The target is N-formylglutamate amidohydrolase from the Bacteroidota/Chlorobiota group.

Target sequence: MTAPAAILTCEHGGHKIPDDLKSLFEGHGERLKSHRGWDPGALELTLSLSEKLGYPVFYSEISRLVVELNRSEHNRTLFSDITGSLPLAKRKQILDEYYYPFRKKVFSHISRIIQQGGFIIHFSVHTFSPVIDGKIRNADAGLLYDPARKSERDVAARIAEALKQYSPHIRTRMNYPYTGKADGHATALRKSFGPGEYAGLELEINQQLVTGGGTGASELHESLGQAIEYALAKPLF

Starting binder: MKVELIKDYDTDGEEPPVWVVFTDAKGKAVAFSARDENLEEALEKLTKEELEVIRDYIKDSENEQVRQVLEAVEKVLKRK

This is the structural model for those sequences.
């Protein structure tokens, strides 16, 4: 039996600012380069997983401070305080240039697979800061899923099982640091596609594991790739 | 109609989320947690009968998170 169809997305893969917005971000350089401006290490992990597993990738390198690609368009945090102050016409231009094209490209790919009678698994790849507000986040990998979708629960559980076997020092938590049913790209896709058509998981990896180079990042990339391969080799239905 | 409780896996952390998962008569499922930002709003979307099924299933739980979901269910039920 062949593995199911799958795709990778990386919504926060860089901290680039469009040229026409650069003056607006003057003085915010440290914020842009920090975890508040993007997910350090996430794009490298995403591309590594794509290379190993053969999955298509959709990513953005535009800073999340321009517009949050992992939020619904009605979310009050869709725009940061920097871009949220712009006139409505300019904010609409940002959506037209960066938000809708990204969302539509992913949606169209998933739709084609489902129209052919397929089932697709979506991995949205993110990283999280090891420390927030002075508190240490005591986990290495978060597997975010919607508990109402059995396929998502099964995939998440299989990934966790494989990680425990392959790399038992990797501390794995479900629905951490956020839940998979929270507002986001996967949540929006679940509204369009049923549980027999689509499963969406967010992979949230501690930045400490995937930044700074060295063998730690390579080990995480390999272990996670093997765990995903294991999880998808087994039937879901 | 079905109700199940799902406790998330955690190798070494704080108390993990506990989910109350409700599946309606048509097989459509929804999950609720005490940690949901808009728990009461989400529960409002269910019928009185559906809420009663959830309440009856979880009414004797000793889990603090599940009891918080129960409190929300009972509050919504009084408004119907």
């Amino acid at each position: 039996m062949t593995a199911p169809a799958a795709i990778l997305t990386c919504e926060h893969g860089g901290h680039k600012i469009p040229d026409d917005l650069k003056s607006l971000f003057e003085g915010h350089g440290e914020r842009l380069k920090s975890h508040r401006g993007w997910d350090p290490g996430a794009l490298e992990l995403t591309l590594s997983l794509s290379e190993k597993l053969g999955y298509p990738v959709f990513y953005s390198e535009i800073s999340r401070l321009v517009v949050e690609l992992n939020r619904s368009e009605h979310n009050r945090t869709l725009f940061s305080d920097i871009t949220g102050s712009l006139p409505l016409a300019k904010r609409k231009q940002i959506l037209d240039e960066y938000y809708y094209p990204f969302r539509k490209k992913v949606f169209s790919h998933i739709s084609r697979i489902i129209q052919q009678g397929g089932f697709i698994i979506h991995f949205s790849v993110h990283t999280f800061s090891p420390v927030i507000d002075g508190k240490i986040r005591n986990a290495d990998a978060g597997l975010l899923y919607d508990p109402a979708r059995k396929s998502e629960r099964d995939v998440a559980a299989r990934i966790a099982e494989a990680l425990k076997q392959y790399s038992p020092h990797i501390r794995t938590r479900m629905n951490y640091p956020y839940t998979g049913k929270a507002d986001g790209h996967a949540t929006a896709l679940r509204k369009s596609f049923g549980p027999g058509e689509y499963a969406g998981l967010e992979l949230e990896i501690n930045q400490q594991l995937v930044t700074g180079g060295g063998t730690g990042a390579s080990e995480l990339h390999e272990s996670l790739g093997q765990a995903i391969e294991y999880a998808l080799a087994k039937p879901l239905f | 109609m079905k109700v199940e409780l799902i406790k998330d896996y955690d190798t070494d952390g704080e108390e993990p989320p506990v989910w109350v998962v409700f599946t309606d008569a048509k097989g459509k499922a929804v999950a609720f947690s005490a940690r949901d930002e808009n728990l009461e709003e989400a529960l409002e979307k269910l019928t009185k009968e559906e809420l009663e099924v959830i309440r009856d299933y979880i009414k004797d739980s000793e889990n603090e998170q599940v009891r918080q979901v129960l409190e929300a269910v009972e509050k919504v039920l009084k408004r119907k």

None of these binders has been made or tested, so all structures and binding effects are predictions.

## Round 1

What happens on changing the binder's tyrosine 9 to methionine and tryptophan 19 to isoleucine? Tyr9 touches target Ala160 and Met174, while Trp19 covers target Pro147, Asn175, Thr179 and Lys181.

Result: The calculation strongly disfavors the pair. Met9 loses target Met174, including a backbone hydrogen bond, and Ile19 reaches only target Pro147. Both aromatic rings may matter. The starting binder remains the working design.

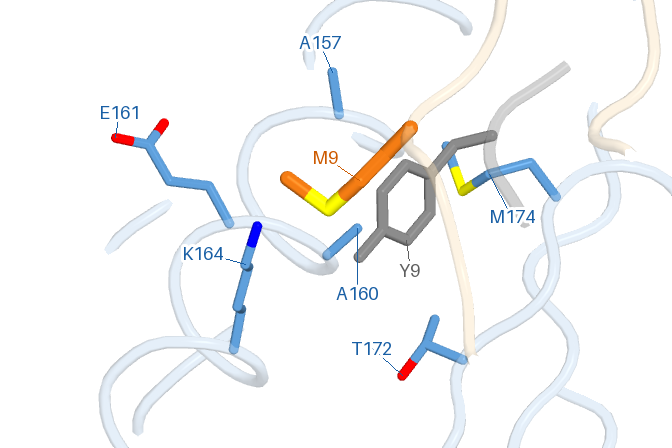
Tyrosine 9 to methionine (old side chain gray, new orange) near target Ala160, Glu161 and Met174 (blue). Throughout, dashed lines are the polar contacts of just the one model drawn; a bond that most other predictions lack is treated as absent in the text.

## Round 2

How do glutamate 14 to isoleucine and alanine 31 to arginine fare? Glu14 grazes target Arg173; Ala31 meets target Pro147 and hydrogen-bonds to Lys181 through its backbone.

Result: The predicted loss is large, with no reliable binding arrangement. Arginine might crowd the site or repel target Lys181, but no contacts can confirm that.

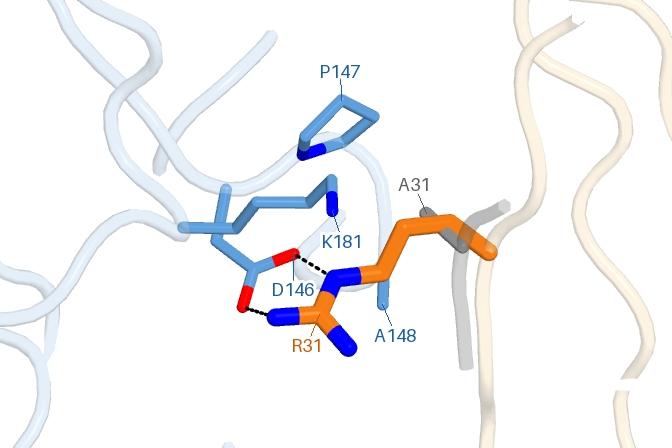
Alanine 31 to arginine near target Pro147 and Lys181.

## Round 3

What about aspartate 36 to glutamate with alanine 42 to glutamine? Asp36 forms a salt bridge with target Lys181, and Ala42, in a helix, has no lasting contact.

Result: The pair is predicted to be beneficial and enters the working design. Glu36 keeps the bridge and lies against the lysine, while Gln42 hydrogen-bonds to it. Either longer side chain could help.

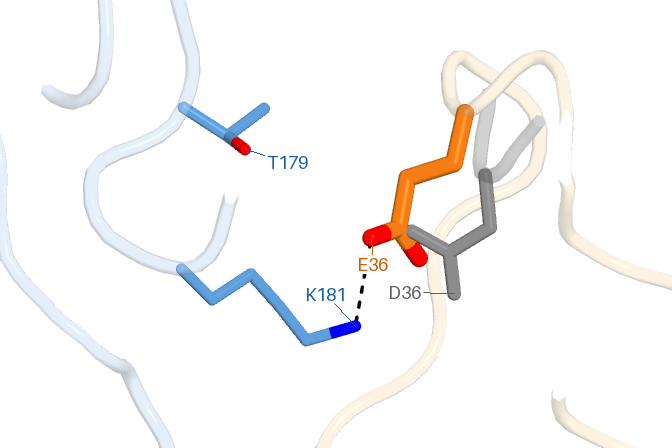
Aspartate 36 to glutamate near target Thr179 and Lys181.

## Round 4

What follows from aspartate 10 to alanine? This loop residue forms a salt bridge with target Arg173.

Result: The substitution is superior by the score and is kept. Ala10 still touches the arginine, binder Glu14 now rests against it, and binder Thr11 gains target Lys164 and the Ile170 backbone. The loop may settle better without this charge.

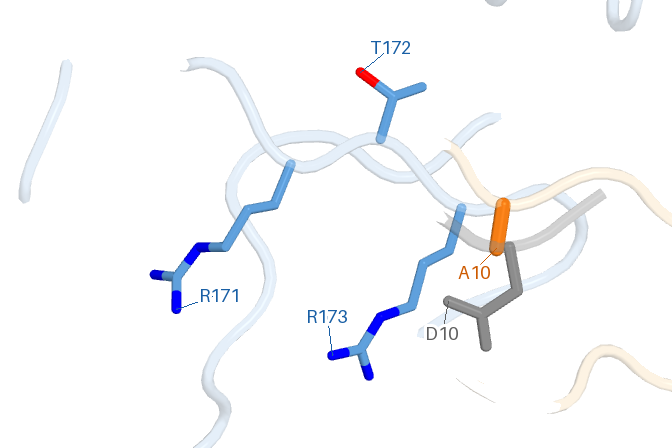
Aspartate 10 to alanine near target Arg173.

## Round 5

How does the model judge tyrosine 9 to phenylalanine with alanine 10 to valine? Tyr9 contacts target Ala160, Glu161 and Met174, and Ala10 touches target Arg173.

Result: This variant is less likely to bind, by the model. Phe9 trades target Glu161 for Lys164, while Val10 keeps Arg173. The missing hydroxyl or valine's branching could be responsible.

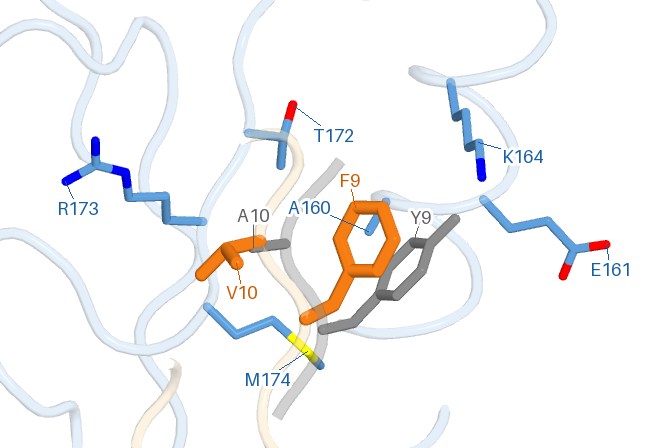
Tyrosine 9 to phenylalanine and alanine 10 to valine near target Glu161, Arg173 and Met174.

## Round 6

What if we change aspartate 8 to asparagine and glutamate 14 to lysine? Asp8 hydrogen-bonds to target Tyr145 and Asn175; Glu14 pairs with target Arg173.

Result: A large predicted loss follows. Asn8 loses the Asn175 bond, Lys14 hardly reaches the arginine, and binder Tyr9 leaves target Met174. Removing acids from a basic surface probably hurts.

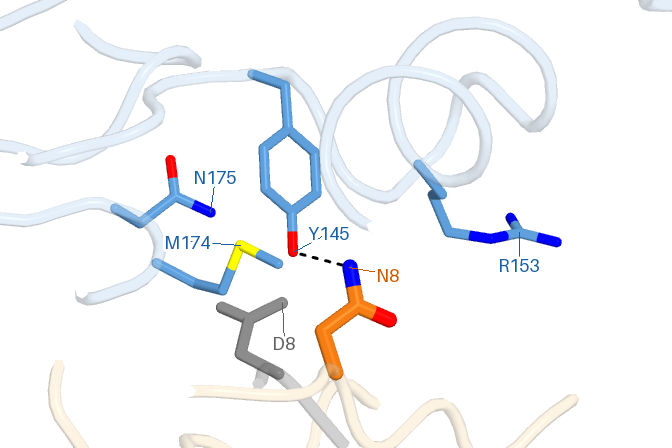
Aspartate 8 to asparagine near target Tyr145 and Asn175.

## Round 7

What comes of aspartate 8 to histidine and glutamate 36 to valine? Asp8 bonds to target Tyr145 and Asn175, and Glu36 to target Lys181.

Result: The pair is far inferior by the score. Valine cannot form the salt bridge. His8, like Asn8, loses target Asn175 while binder Tyr9 loses Met174, suggesting that aspartate positions this loop.

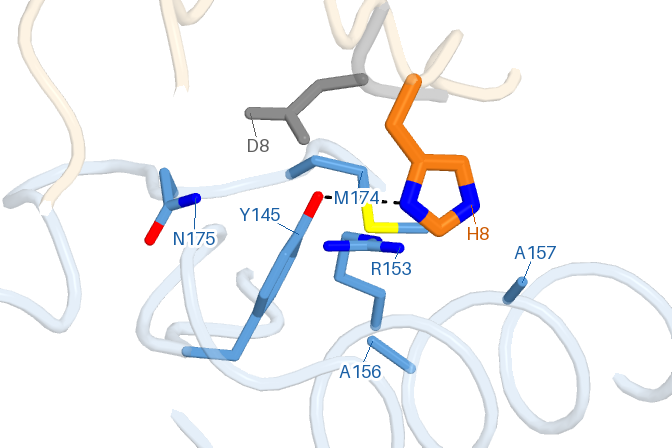
Aspartate 8 to histidine near target Tyr145, Met174 and Asn175.

## Round 8

How do isoleucine 6 to tyrosine and glutamate 36 to methionine compare? Ile6 rests against target Arg153, and Glu36 pairs with target Lys181.

Result: The calculation disfavors them. Tyr6 adds target Pro147, but binder Val21 loses it. Met36 touches target Lys181 without a salt bridge, and binder Ala31 and Gln42 stop hydrogen-bonding there. Nonpolar contact seems a poor replacement for these bonds.

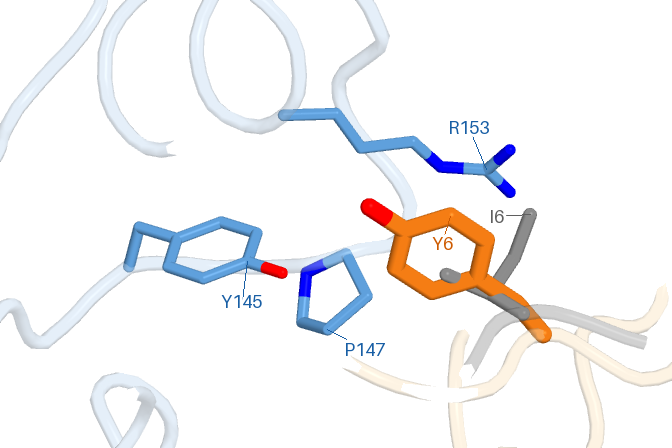
Isoleucine 6 to tyrosine near target Pro147 and Arg153.

## Round 9

What about alanine 10 to asparagine with proline 17 to isoleucine? Ala10 touches target Arg173; Pro17 only brushes target Met174 and Asn175.

Result: There is a predicted gain, and both join the working design. Asn10 hydrogen-bonds to the target Met174 backbone as binder Tyr9 stops doing so, and binder Thr11 adds a bond to target Thr172. Ile17 stays peripheral, though it could affect loop shape, so credit is uncertain.

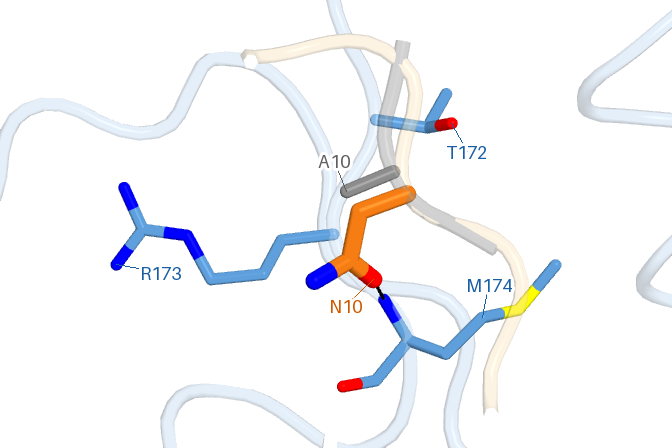
Alanine 10 to asparagine near target Arg173 and Met174.

## Round 10

What follows from asparagine 10 to aspartate and alanine 31 to aspartate? Asn10 contacts target Arg173 and Met174; Ala31 meets target Pro147 and Lys181.

Result: The pair is predicted to be strongly deleterious, despite new salt bridges to target Arg173 and Lys181. Asp31 sits near target Asp146, probably repelling it, and Asp10 loses the Met174 bond.

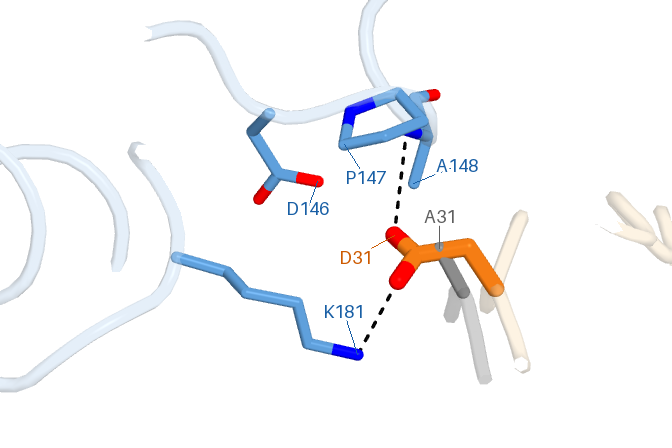
Alanine 31 to aspartate near target Asp146 and Lys181.

## Round 11

What does tryptophan 19 to valine do alone? The ring spans target Pro147, Asn175, Thr179 and Lys181.

Result: By the model, binding becomes much less likely. Val19 retains only target Pro147, apparently being too small to cover this patch.

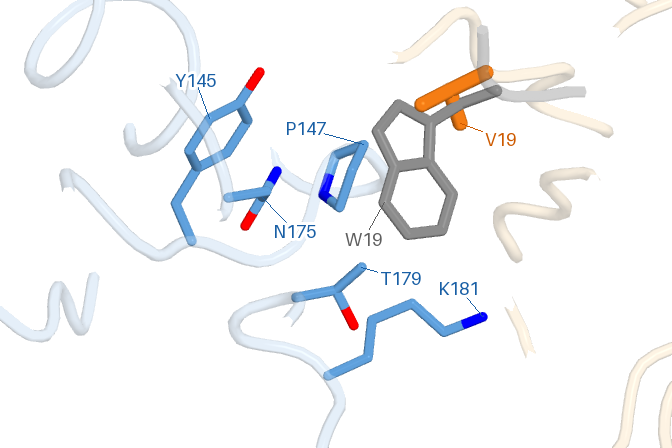
Tryptophan 19 to valine near target Pro147, Asn175, Thr179 and Lys181.

## Round 12

How do isoleucine 6 to glutamate and threonine 11 to glutamine fare? Ile6 touches target Arg153. Thr11 touches target Lys164 and bonds to Thr172 through both backbone and side chain.

Result: The calculation strongly disfavors this combination. Glu6 gains a salt bridge to the arginine, but Gln11 loses every bond to Thr172. Threonine's short reach probably suits that strand edge.

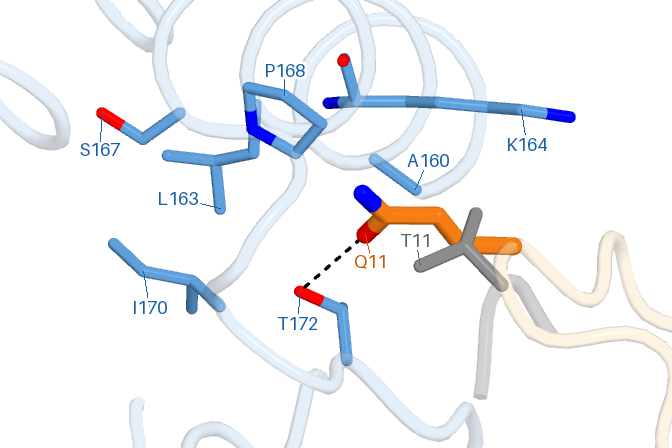
Threonine 11 to glutamine near target Lys164 and Thr172.

## Round 13

What if threonine 11 to glutamine accompanies tryptophan 19 to leucine? Thr11 holds target Thr172, and Trp19 covers the patch around target Pro147.

Result: The predicted loss is large, and no dependable complex emerges. Removing both anchors is a plausible but unconfirmed cause.

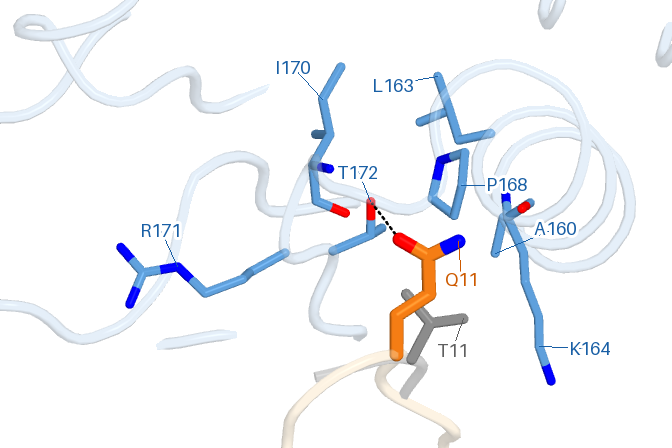
Threonine 11 to glutamine near target Lys164, Ile170 and Thr172.

## Round 14

What about glutamate 36 to aspartate alone? Glu36 lies against target Lys181 and forms a salt bridge with it.

Result: The substitution is predicted to be neutral, and the working design keeps Glu36. Asp36 preserves the bridge, so charge seems to matter more than length. Binder Gln42 may therefore explain the gain in round 3.

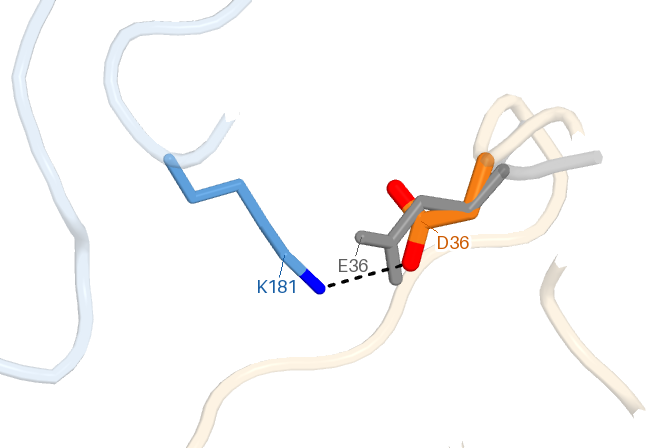
Glutamate 36 to aspartate near target Lys181.

## Round 15

How does the model judge glutamate 4 to glutamine with isoleucine 6 to glutamine? Glu4 grazes target Arg153, and Ile6 rests on it.

Result: The score is about level, and neither is adopted. Gln4 stays marginal, while Gln6 hydrogen-bonds to target Tyr145, Arg153 and the Pro147 backbone. Losses elsewhere, including binder Val21 against target Pro147, may offset this.

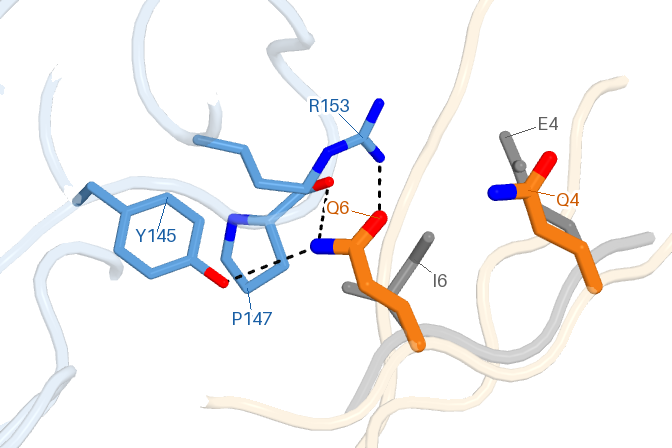
Isoleucine 6 to glutamine and glutamate 4 to glutamine near target Tyr145, Pro147 and Arg153.

## Round 16

What does alanine 31 to methionine do? Ala31 touches target Pro147, and its backbone bonds to target Lys181.

Result: It is inferior by the score. Met31 keeps those contacts and reaches target Ala148, which binder Ala29 loses. The extra bulk may push the neighboring strand surface away.

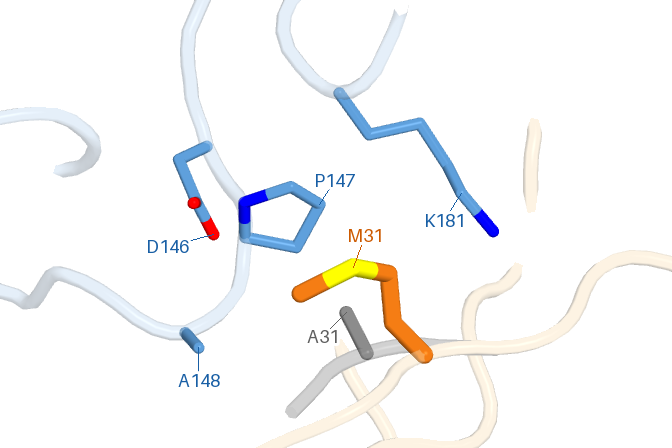
Alanine 31 to methionine near target Pro147, Ala148 and Lys181.

## Round 17

What comes of isoleucine 6 to methionine with alanine 31 to isoleucine? Ile6 meets target Arg153; Ala31 meets target Pro147 and Lys181.

Result: The pair is predicted to be strongly deleterious. Met6 keeps the arginine and Ile31 adds target Ala148, but binder Val21 and Ala29 lose their contacts. Crowding at position 31 is again plausible.

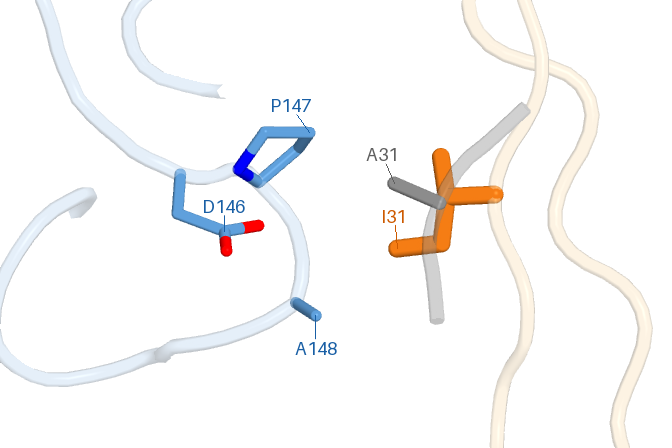
Alanine 31 to isoleucine near target Pro147 and Ala148.

## Round 18

How does tryptophan 19 to glutamine fare? Trp19 lies across target Pro147, Asn175, Thr179 and Lys181.

Result: The calculation disfavors it, though less than valine. Gln19 touches only target Pro147, and binder Val21 loses that proline. A flexible amide apparently cannot replace the broad ring.

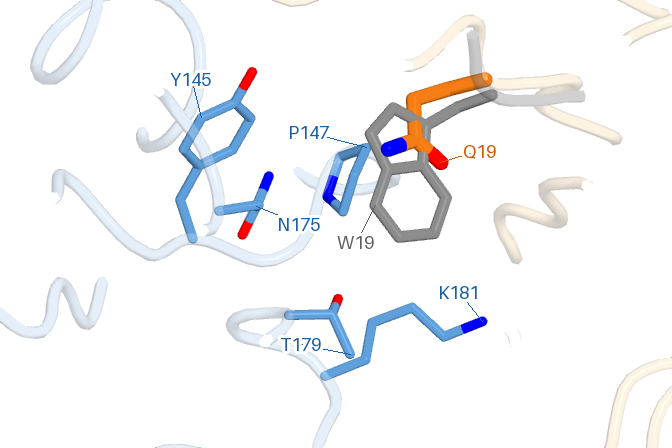
Tryptophan 19 to glutamine near target Pro147, Asn175, Thr179 and Lys181.

## What the target wants

The best design comes from round 9 and carries Asn10, Ile17, Glu36 and Gln42. It is far superior to the start by the score, with a confidently predicted interface.

Final binder: MKVELIKDYNTDGEEPIVWVVFTDAKGKAVAFSAREENLEEQLEKLTKEELEVIRDYIKDSENEQVRQVLEAVEKVLKRK

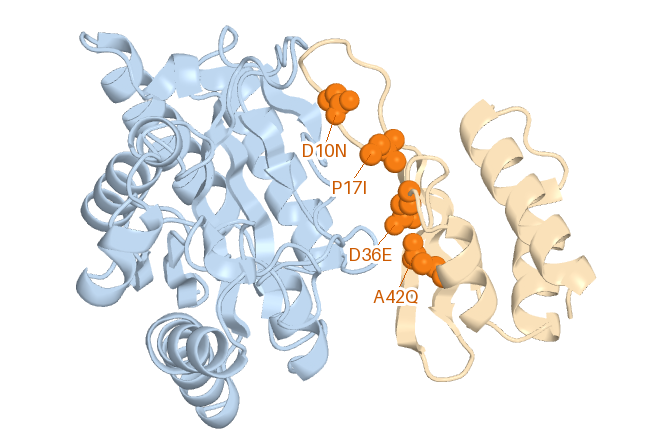
The final complex, with the target pale blue, the binder pale orange and side chains that differ from the start as orange spheres.

The predictions favor a binder loop running along target residues 171 to 175. Binder Asp8 accepts hydrogen bonds from target Tyr145 and Asn175, Tyr9 offers a ring and hydroxyl near target Glu161, and Thr11 and Asp12 pair with target Thr172. Position 10 does better uncharged, as alanine or asparagine, than as aspartate. Much of this evidence comes from paired substitutions.

On the binder's strands, the predictions favor tryptophan at 19 and a small alanine at 31, both against target Pro147. Target Lys181 is best met by either acid at binder position 36, supported by Gln42.

The changes to avoid, by these predictions, are shrinking Trp19, lengthening Thr11, removing the acids at 8 or 36, and adding bulk or charge at 31. An extra salt bridge is no guarantee of a predicted gain when it comes at the expense of neighboring hydrogen bonds.